Substitutions in a nanobody against a HicB antitoxin

The starting design is a 124-residue nanobody with no reliably predicted position on its target, a HicB family antitoxin from the Terrabacteria group. Nothing here was made or tested: structures and binding effects alike are computed.

Target: MPKTLEQYLALPYRLEITPSEHGGFVVRYPELLGCVTQVERMEDAIPMAREILTGWLEIALEDGMDIPVPRSIDSYSGKFIIRMPKSLHRDLAERAEVEGMSLNHYAVSVLAATTPRHTGA

Starting nanobody: QVKLEESGGGSVQTGGSLRLTCAASGRTFRRYAVGWFRQAPGKEREFVSGIIPFRGRTGYADSVKGRFTISRDNAKNTVDLQMNSLKPEDTAIYYCAATLFFFISTESDGYDYWGQGTQVTVSS

Predicted starting complex, target first:
Amino acid sequence: MPKTLEQYLALPYRLEITPSEHGGFVVRYPELLGCVTQVERMEDAIPMAREILTGWLEIALEDGMDIPVPRSIDSYSGKFIIRMPKSLHRDLAERAEVEGMSLNHYAVSVLAATTPRHTGA
Amino acid sequence: QVKLEESGGGSVQTGGSLRLTCAASGRTFRRYAVGWFRQAPGKEREFVSGIIPFRGRTGYADSVKGRFTISRDNAKNTVDLQMNSLKPEDTAIYYCAATLFFFISTESDGYDYWGQGTQVTVSS
Repeated sequence: MPKTLEQYLALPYRLEITPSEHGGFVVRYPELLGCVTQVERMEDAIPMAREILTGWLEIALEDGMDIPVPRSIDSYSGKFIIRMPKSLHRDLAERAEVEGMSLNHYAVSVLAATTPRHTGA
Repeated sequence: QVKLEESGGGSVQTGGSLRLTCAASGRTFRRYAVGWFRQAPGKEREFVSGIIPFRGRTGYADSVKGRFTISRDNAKNTVDLQMNSLKPEDTAIYYCAATLFFFISTESDGYDYWGQGTQVTVSS
């Protein structure tokens, strides 16, 4: 039995929002080919993201498409390497020391604070 | 692949109307952004109007706003451009273009599939 709309909406599809050179923001779900739109204001991005995901999935289900499933969290090692300017490296290390944290711990806390975990569609 | 075919072009006098139709075959049109572009002799191809499947959103070049109306018919797998109050400067070859996106690109390189064009001539 194929998944229902509700089952697909529960999957953790990645949402990307990037500034456009001509003003506004491009809102897209990169795992879903063609699931992309544009908004003028950032505050419109999340409501519009929810709408295009729903619309894309509805059309795909009606057309009988094979719908991609997001990558499983188990396929991620939890490790990667960042190349950065030496000045940024210094700034992070200095801030971590002030906070009483390792550089890794401090970097993770900053990334977690700015990465939406609970607001996905 | 999507194959596109324009129809409805012709000659009219200033103030007249024409309705262009873009028909698709091979795949359903309903997931595609569709744009109309035009090219007058010696000029670059320019955006006229576009429509996406998301909430029926449409866009128009400033030069045609209020005079042209784009619409989509998913049952017939077509997109129409109703052109009213035509002017001599609307004379051009009109092209239908399609791509798999939910926004309207005003640049021709934003579209993957193109029709062969239909001539519109507006006489004084």

Residues are numbered sequentially along each chain, without an antibody numbering scheme. Every substitution is in the nanobody and is made on the baseline, the best design so far.

1. Problem: What does L100K do in CDR3?

Solution: Predicted binding is essentially unchanged, so the baseline stays. Neither leucine nor the charged lysine gives a dependable pose to interpret.

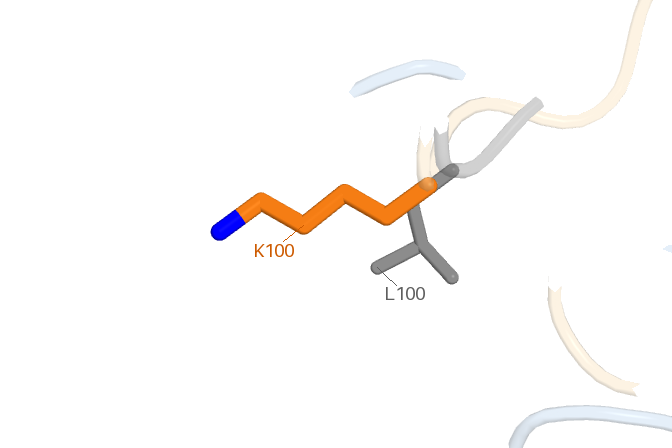
L100K, with the old binder laid onto the new pose, has no target residue near enough to draw; close-ups show old side chains gray, new ones orange and target residues blue. Throughout, dashed lines are the polar contacts of just the one model drawn; the text goes by what most predictions agree on, which may be fewer bonds.

2. Problem: How does R30L fare in CDR1?

Solution: It is computed to be unfavorable and is dropped. A positive charge disappears, but with both poses uncertain, contacts cannot explain the result.

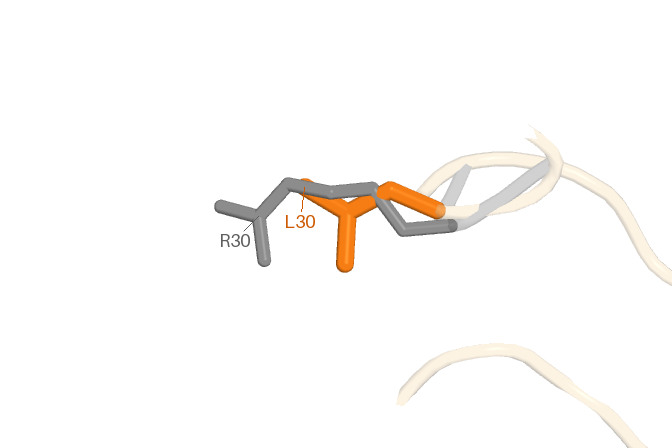
R30L, with the old binder laid onto the new pose and no target residue within drawing range.

3. Problem: What follows from R55K in CDR2 with L100P and F101A in CDR3?

Solution: This variant is expected to be a much stronger binder and becomes the baseline. A defined pose emerges, in which P100 and A101 graze target G34 and V36, while K55 makes no consistent contact. Beside them, binder F102 hydrogen-bonds through its backbone to target V36 and T37. Proline's stiffness and alanine's smaller bulk may help the loop settle there, though no substitution can be credited alone.

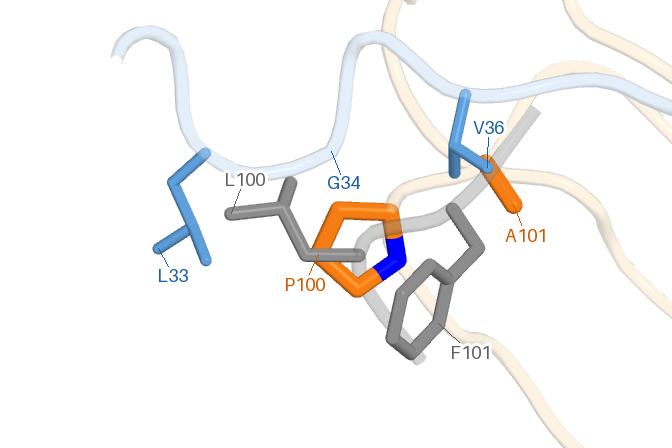
F101A and L100P beside target L33, G34 and V36.

4. Problem: What happens with R31E, K55P and F102L, one in each CDR?

Solution: The combination is computed to be highly unfavorable and is discarded. R31 rests on target I59 and M65; E31 keeps only I59 and brings a negative charge near target D63. L102 preserves the backbone hydrogen bonds and the packing on target I52 and W56, but loses G55, which binder F54 now touches. Position 55 still has no stable contact. Charge repulsion and the missing ring are both plausible causes.

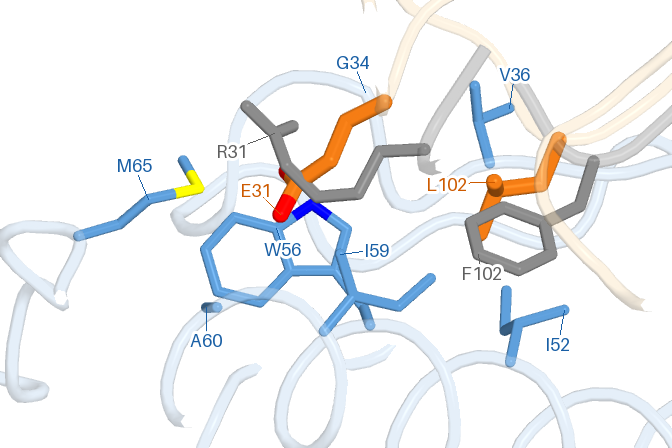
F102L and R31E among target V36, I52, W56, I59 and M65.

5. Problem: How do R31L, P100A and F103G compare with the baseline?

Solution: A far weaker binder is expected, so none is kept. The pose becomes uncertain. In the baseline, F103 lies on target strand residues V36, T37 and Q38, and glycine has no side chain to replace it. The other two changes may also contribute.

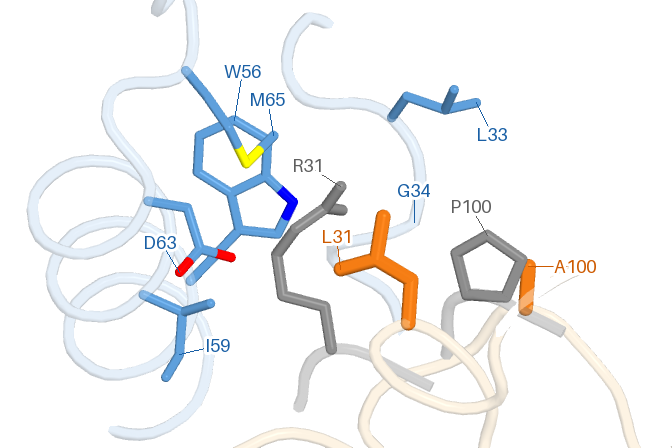
R31L and P100A near target G34, W56, I59 and M65.

6. Problem: What does R30Y do by itself?

Solution: It is computed to be very unfavorable, and arginine stays. R30 leans on target I59 and forms salt bridges with E62 and D63; with tyrosine, no clear pose remains. A neutral ring cannot form those bridges, which suggests this acidic stretch of helix needs a positive partner.

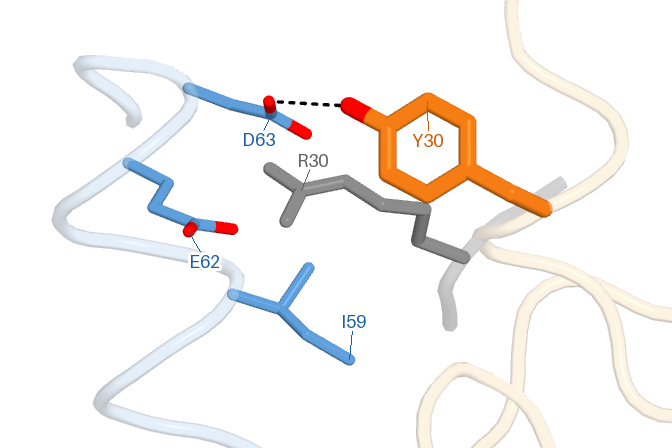
R30Y with target I59, E62 and D63.

7. Problem: What comes of A101F, F103L and T106L, all in CDR3?

Solution: The variant is expected to bind much more weakly and is set aside. Its placement is unreliable. Restored bulk at 101 may crowd target G34 and V36, while leucine removes the ring covering the strand. T106 has no regular contact to lose.

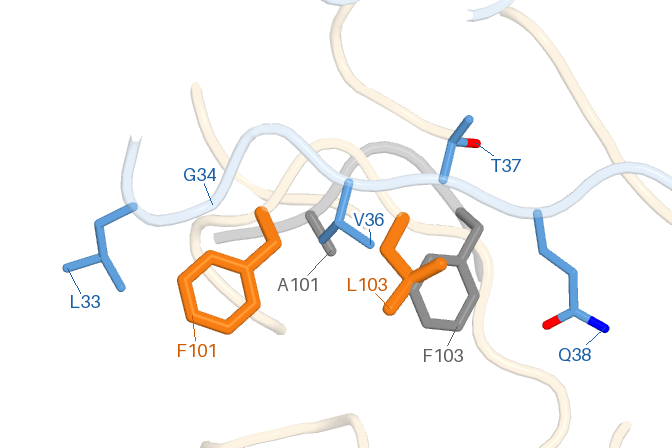
F103L and A101F along target G34, V36, T37 and Q38.

8. Problem: Where do R31Y, K55Y and F103M lead?

Solution: Together they are computed to be strongly unfavorable, and the baseline holds. The defined pose is lost. Flexible methionine may replace the flat F103 ring poorly, or tyrosine may not fit where R31 meets target I59 and M65; the effects cannot be separated.

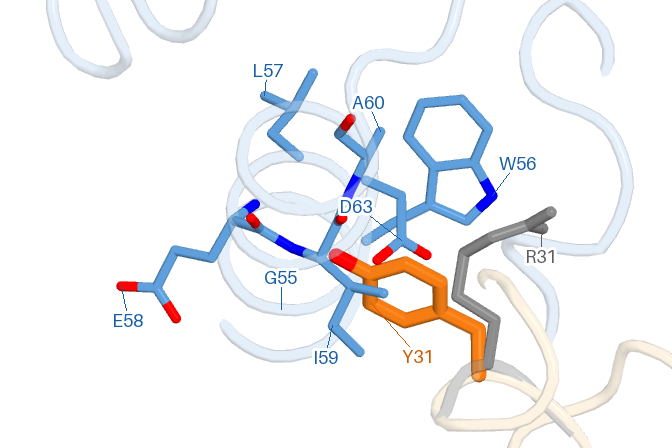
R31Y, with the variant laid onto the earlier pose, near target W56, I59 and D63.

9. Problem: What is the effect of F54Y in CDR2?

Solution: The variant is expected to be a stronger binder and becomes the baseline. F54 packs on target E51 alone. Y54 keeps that contact, adds target G55 and E58, and hydrogen-bonds to E58; binder F102 also gains target C35. The likely advantage is that tyrosine retains the ring while offering a hydroxyl to a nearby carboxylate.

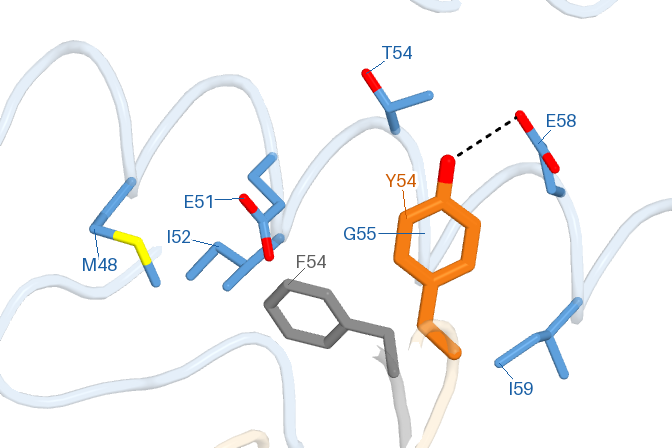
F54Y against target E51, G55 and E58.

10. Problem: How does the design respond to R31K, R57F and F103S?

Solution: The set is computed to be highly unfavorable and is not retained. No dependable pose survives. Phenylalanine cannot reproduce the salt bridge from R57, in CDR2, to target E51, and serine offers little surface to the strand. Either could matter, as could the shorter lysine at 31.

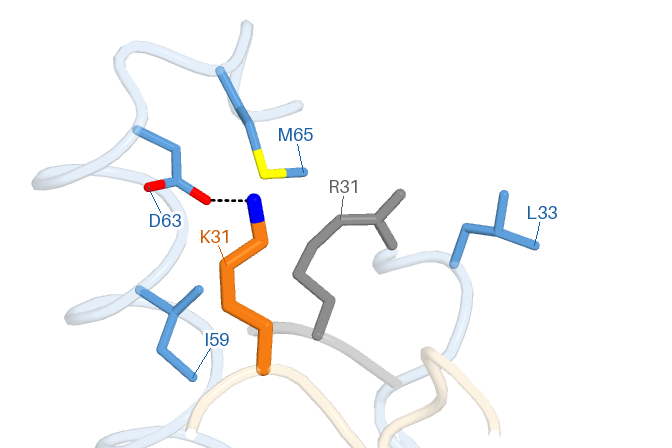
R31K near target L33, I59, D63 and M65.

11. Problem: What results from R30L, P53S and P100R?

Solution: A much weaker binder is expected, leaving the baseline in place. L30 gives up target I59 and both salt bridges, and S53 loses a light touch on I59. R100 reaches target M65, which binder R31 leaves as it pairs with E62 and D63. Binder Y32 picks up I59, but Y54 no longer packs on E58, nor F102 on C35. The rearranged contacts apparently fail to compensate.

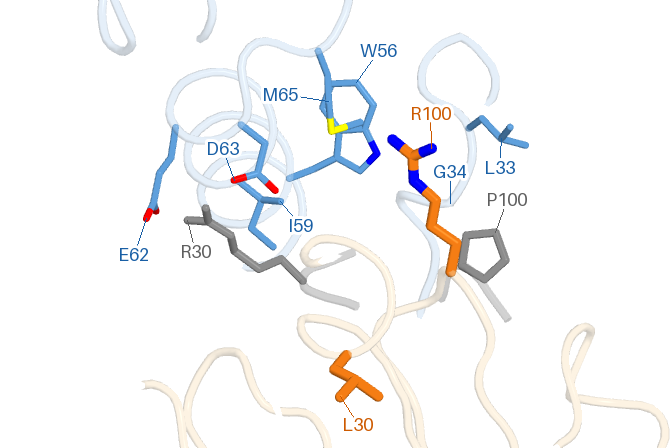
P100R and R30L with target G34, I59, E62, D63 and M65.

12. Problem: What does F103T do alone?

Solution: This single change is computed to be very unfavorable, so phenylalanine stays. F103 spans target V36, T37 and Q38, whereas threonine reaches only T37. Binder Y54 also loses its packing on target E58, and F102 on C35. The broad ring therefore seems to steady the wider interface.

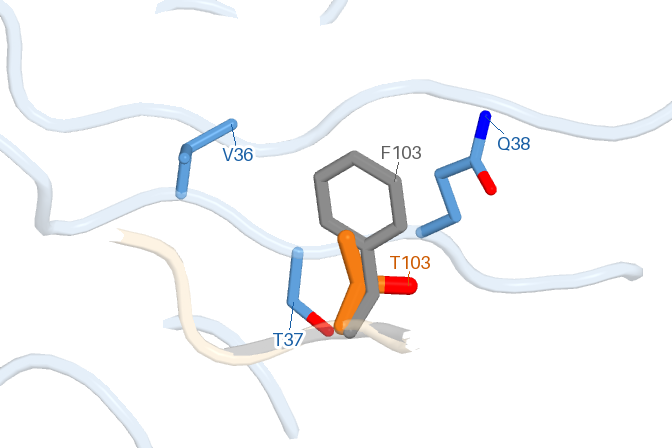
F103T over target V36, T37 and Q38.

13. Problem: What about P100N, A101E and F103L?

Solution: This variant is expected to be a far weaker binder and is dropped. N100 brushes target L33 and G34, and E101 packs on V36. Binder Y54 gains target T54 and R57 gains M48, but F102 loses C35. L103, like threonine, touches only T37, suggesting that a hydrophobic side chain needs enough reach here.

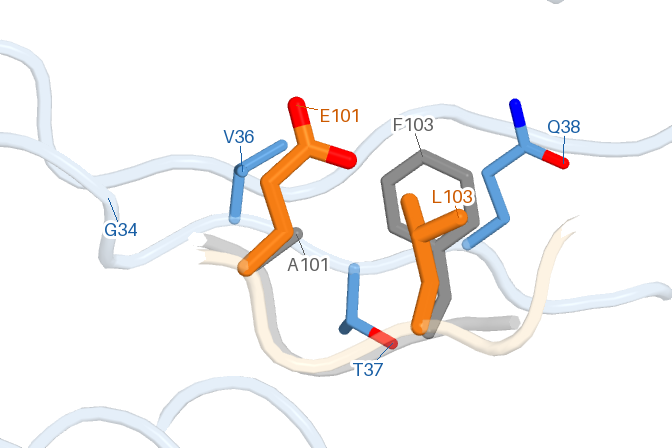
F103L and A101E beside target G34, V36, T37 and Q38.

14. Problem: What happens with R31Q, I52T and D109E?

Solution: The combination is computed to be favorable and becomes the baseline. Q31 keeps arginine's contacts with target I59 and M65, packs on W56 and hydrogen-bonds to its backbone. Binder Y54 gains target T54. Binder positions 52 and 109 make no lasting contact before or after. Glutamine's amide is thus a plausible source of the gain, though it is not tested alone.

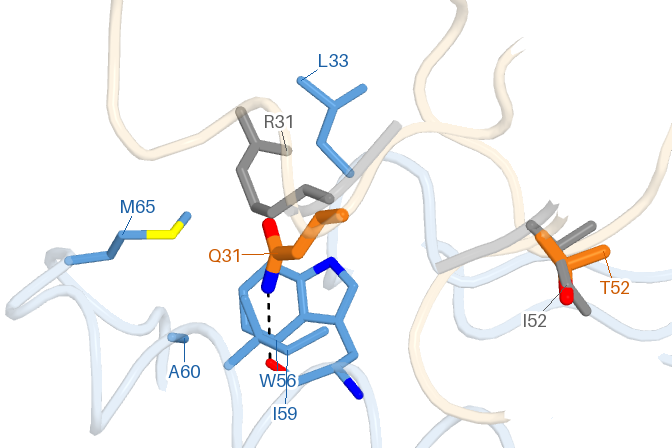
R31Q and I52T, with target W56, I59 and M65.

15. Problem: How do Q31Y, A101S and F102L fare?

Solution: They are computed to be strongly unfavorable and are not adopted. The pose is no longer reliable. Tyrosine removes the amide that bonds to target W56, serine adds polarity beside G34 and V36, and leucine replaces a ring nestled among C35, I52, G55 and W56. Any of these could contribute.

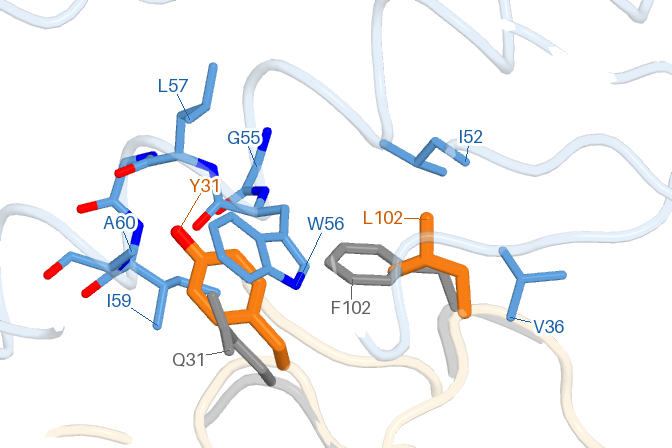
F102L and Q31Y, with the variant laid onto the earlier pose, near target V36, I52, W56 and I59.

The best design is variant 14, carrying R31Q, I52T, F54Y, R55K, L100P, F101A and D109E. It has a well-defined modelled interface and is expected to be a much stronger binder than the start.

Final nanobody: QVKLEESGGGSVQTGGSLRLTCAASGRTFRQYAVGWFRQAPGKEREFVSGITPYKGRTGYADSVKGRFTISRDNAKNTVDLQMNSLKPEDTAIYYCAATPAFFISTESEGYDYWGQGTQVTVSS

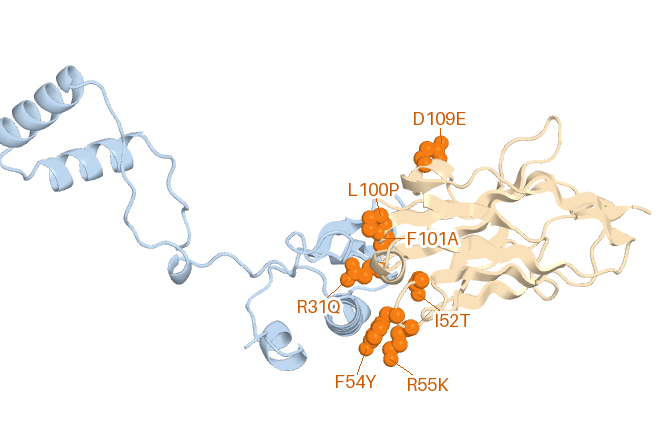
The final complex, with the target pale blue, the binder pale orange and side chains that differ from the start as orange spheres.

The predictions favor two phenylalanines in CDR3: F102 between the target's strand and helix, with backbone hydrogen bonds to V36 and T37, and F103 across V36 to Q38. Proline and alanine just before them accompany the defined pose.

Along the target's acidic helix, they favor binder R30 pairing with E62 and D63, R57 pairing with E51, and Y54 donating a hydrogen bond to E58. Binder Q31 supplies an amide to target W56, while T28 and K55 add packing on target M65 and E51, respectively.

The clearest things to avoid are losing the charge at binder position 30 and shrinking the ring at 103. Leucine at 102, glutamate or tyrosine at 31 and loss of R57 also look risky, although each appears only alongside other substitutions.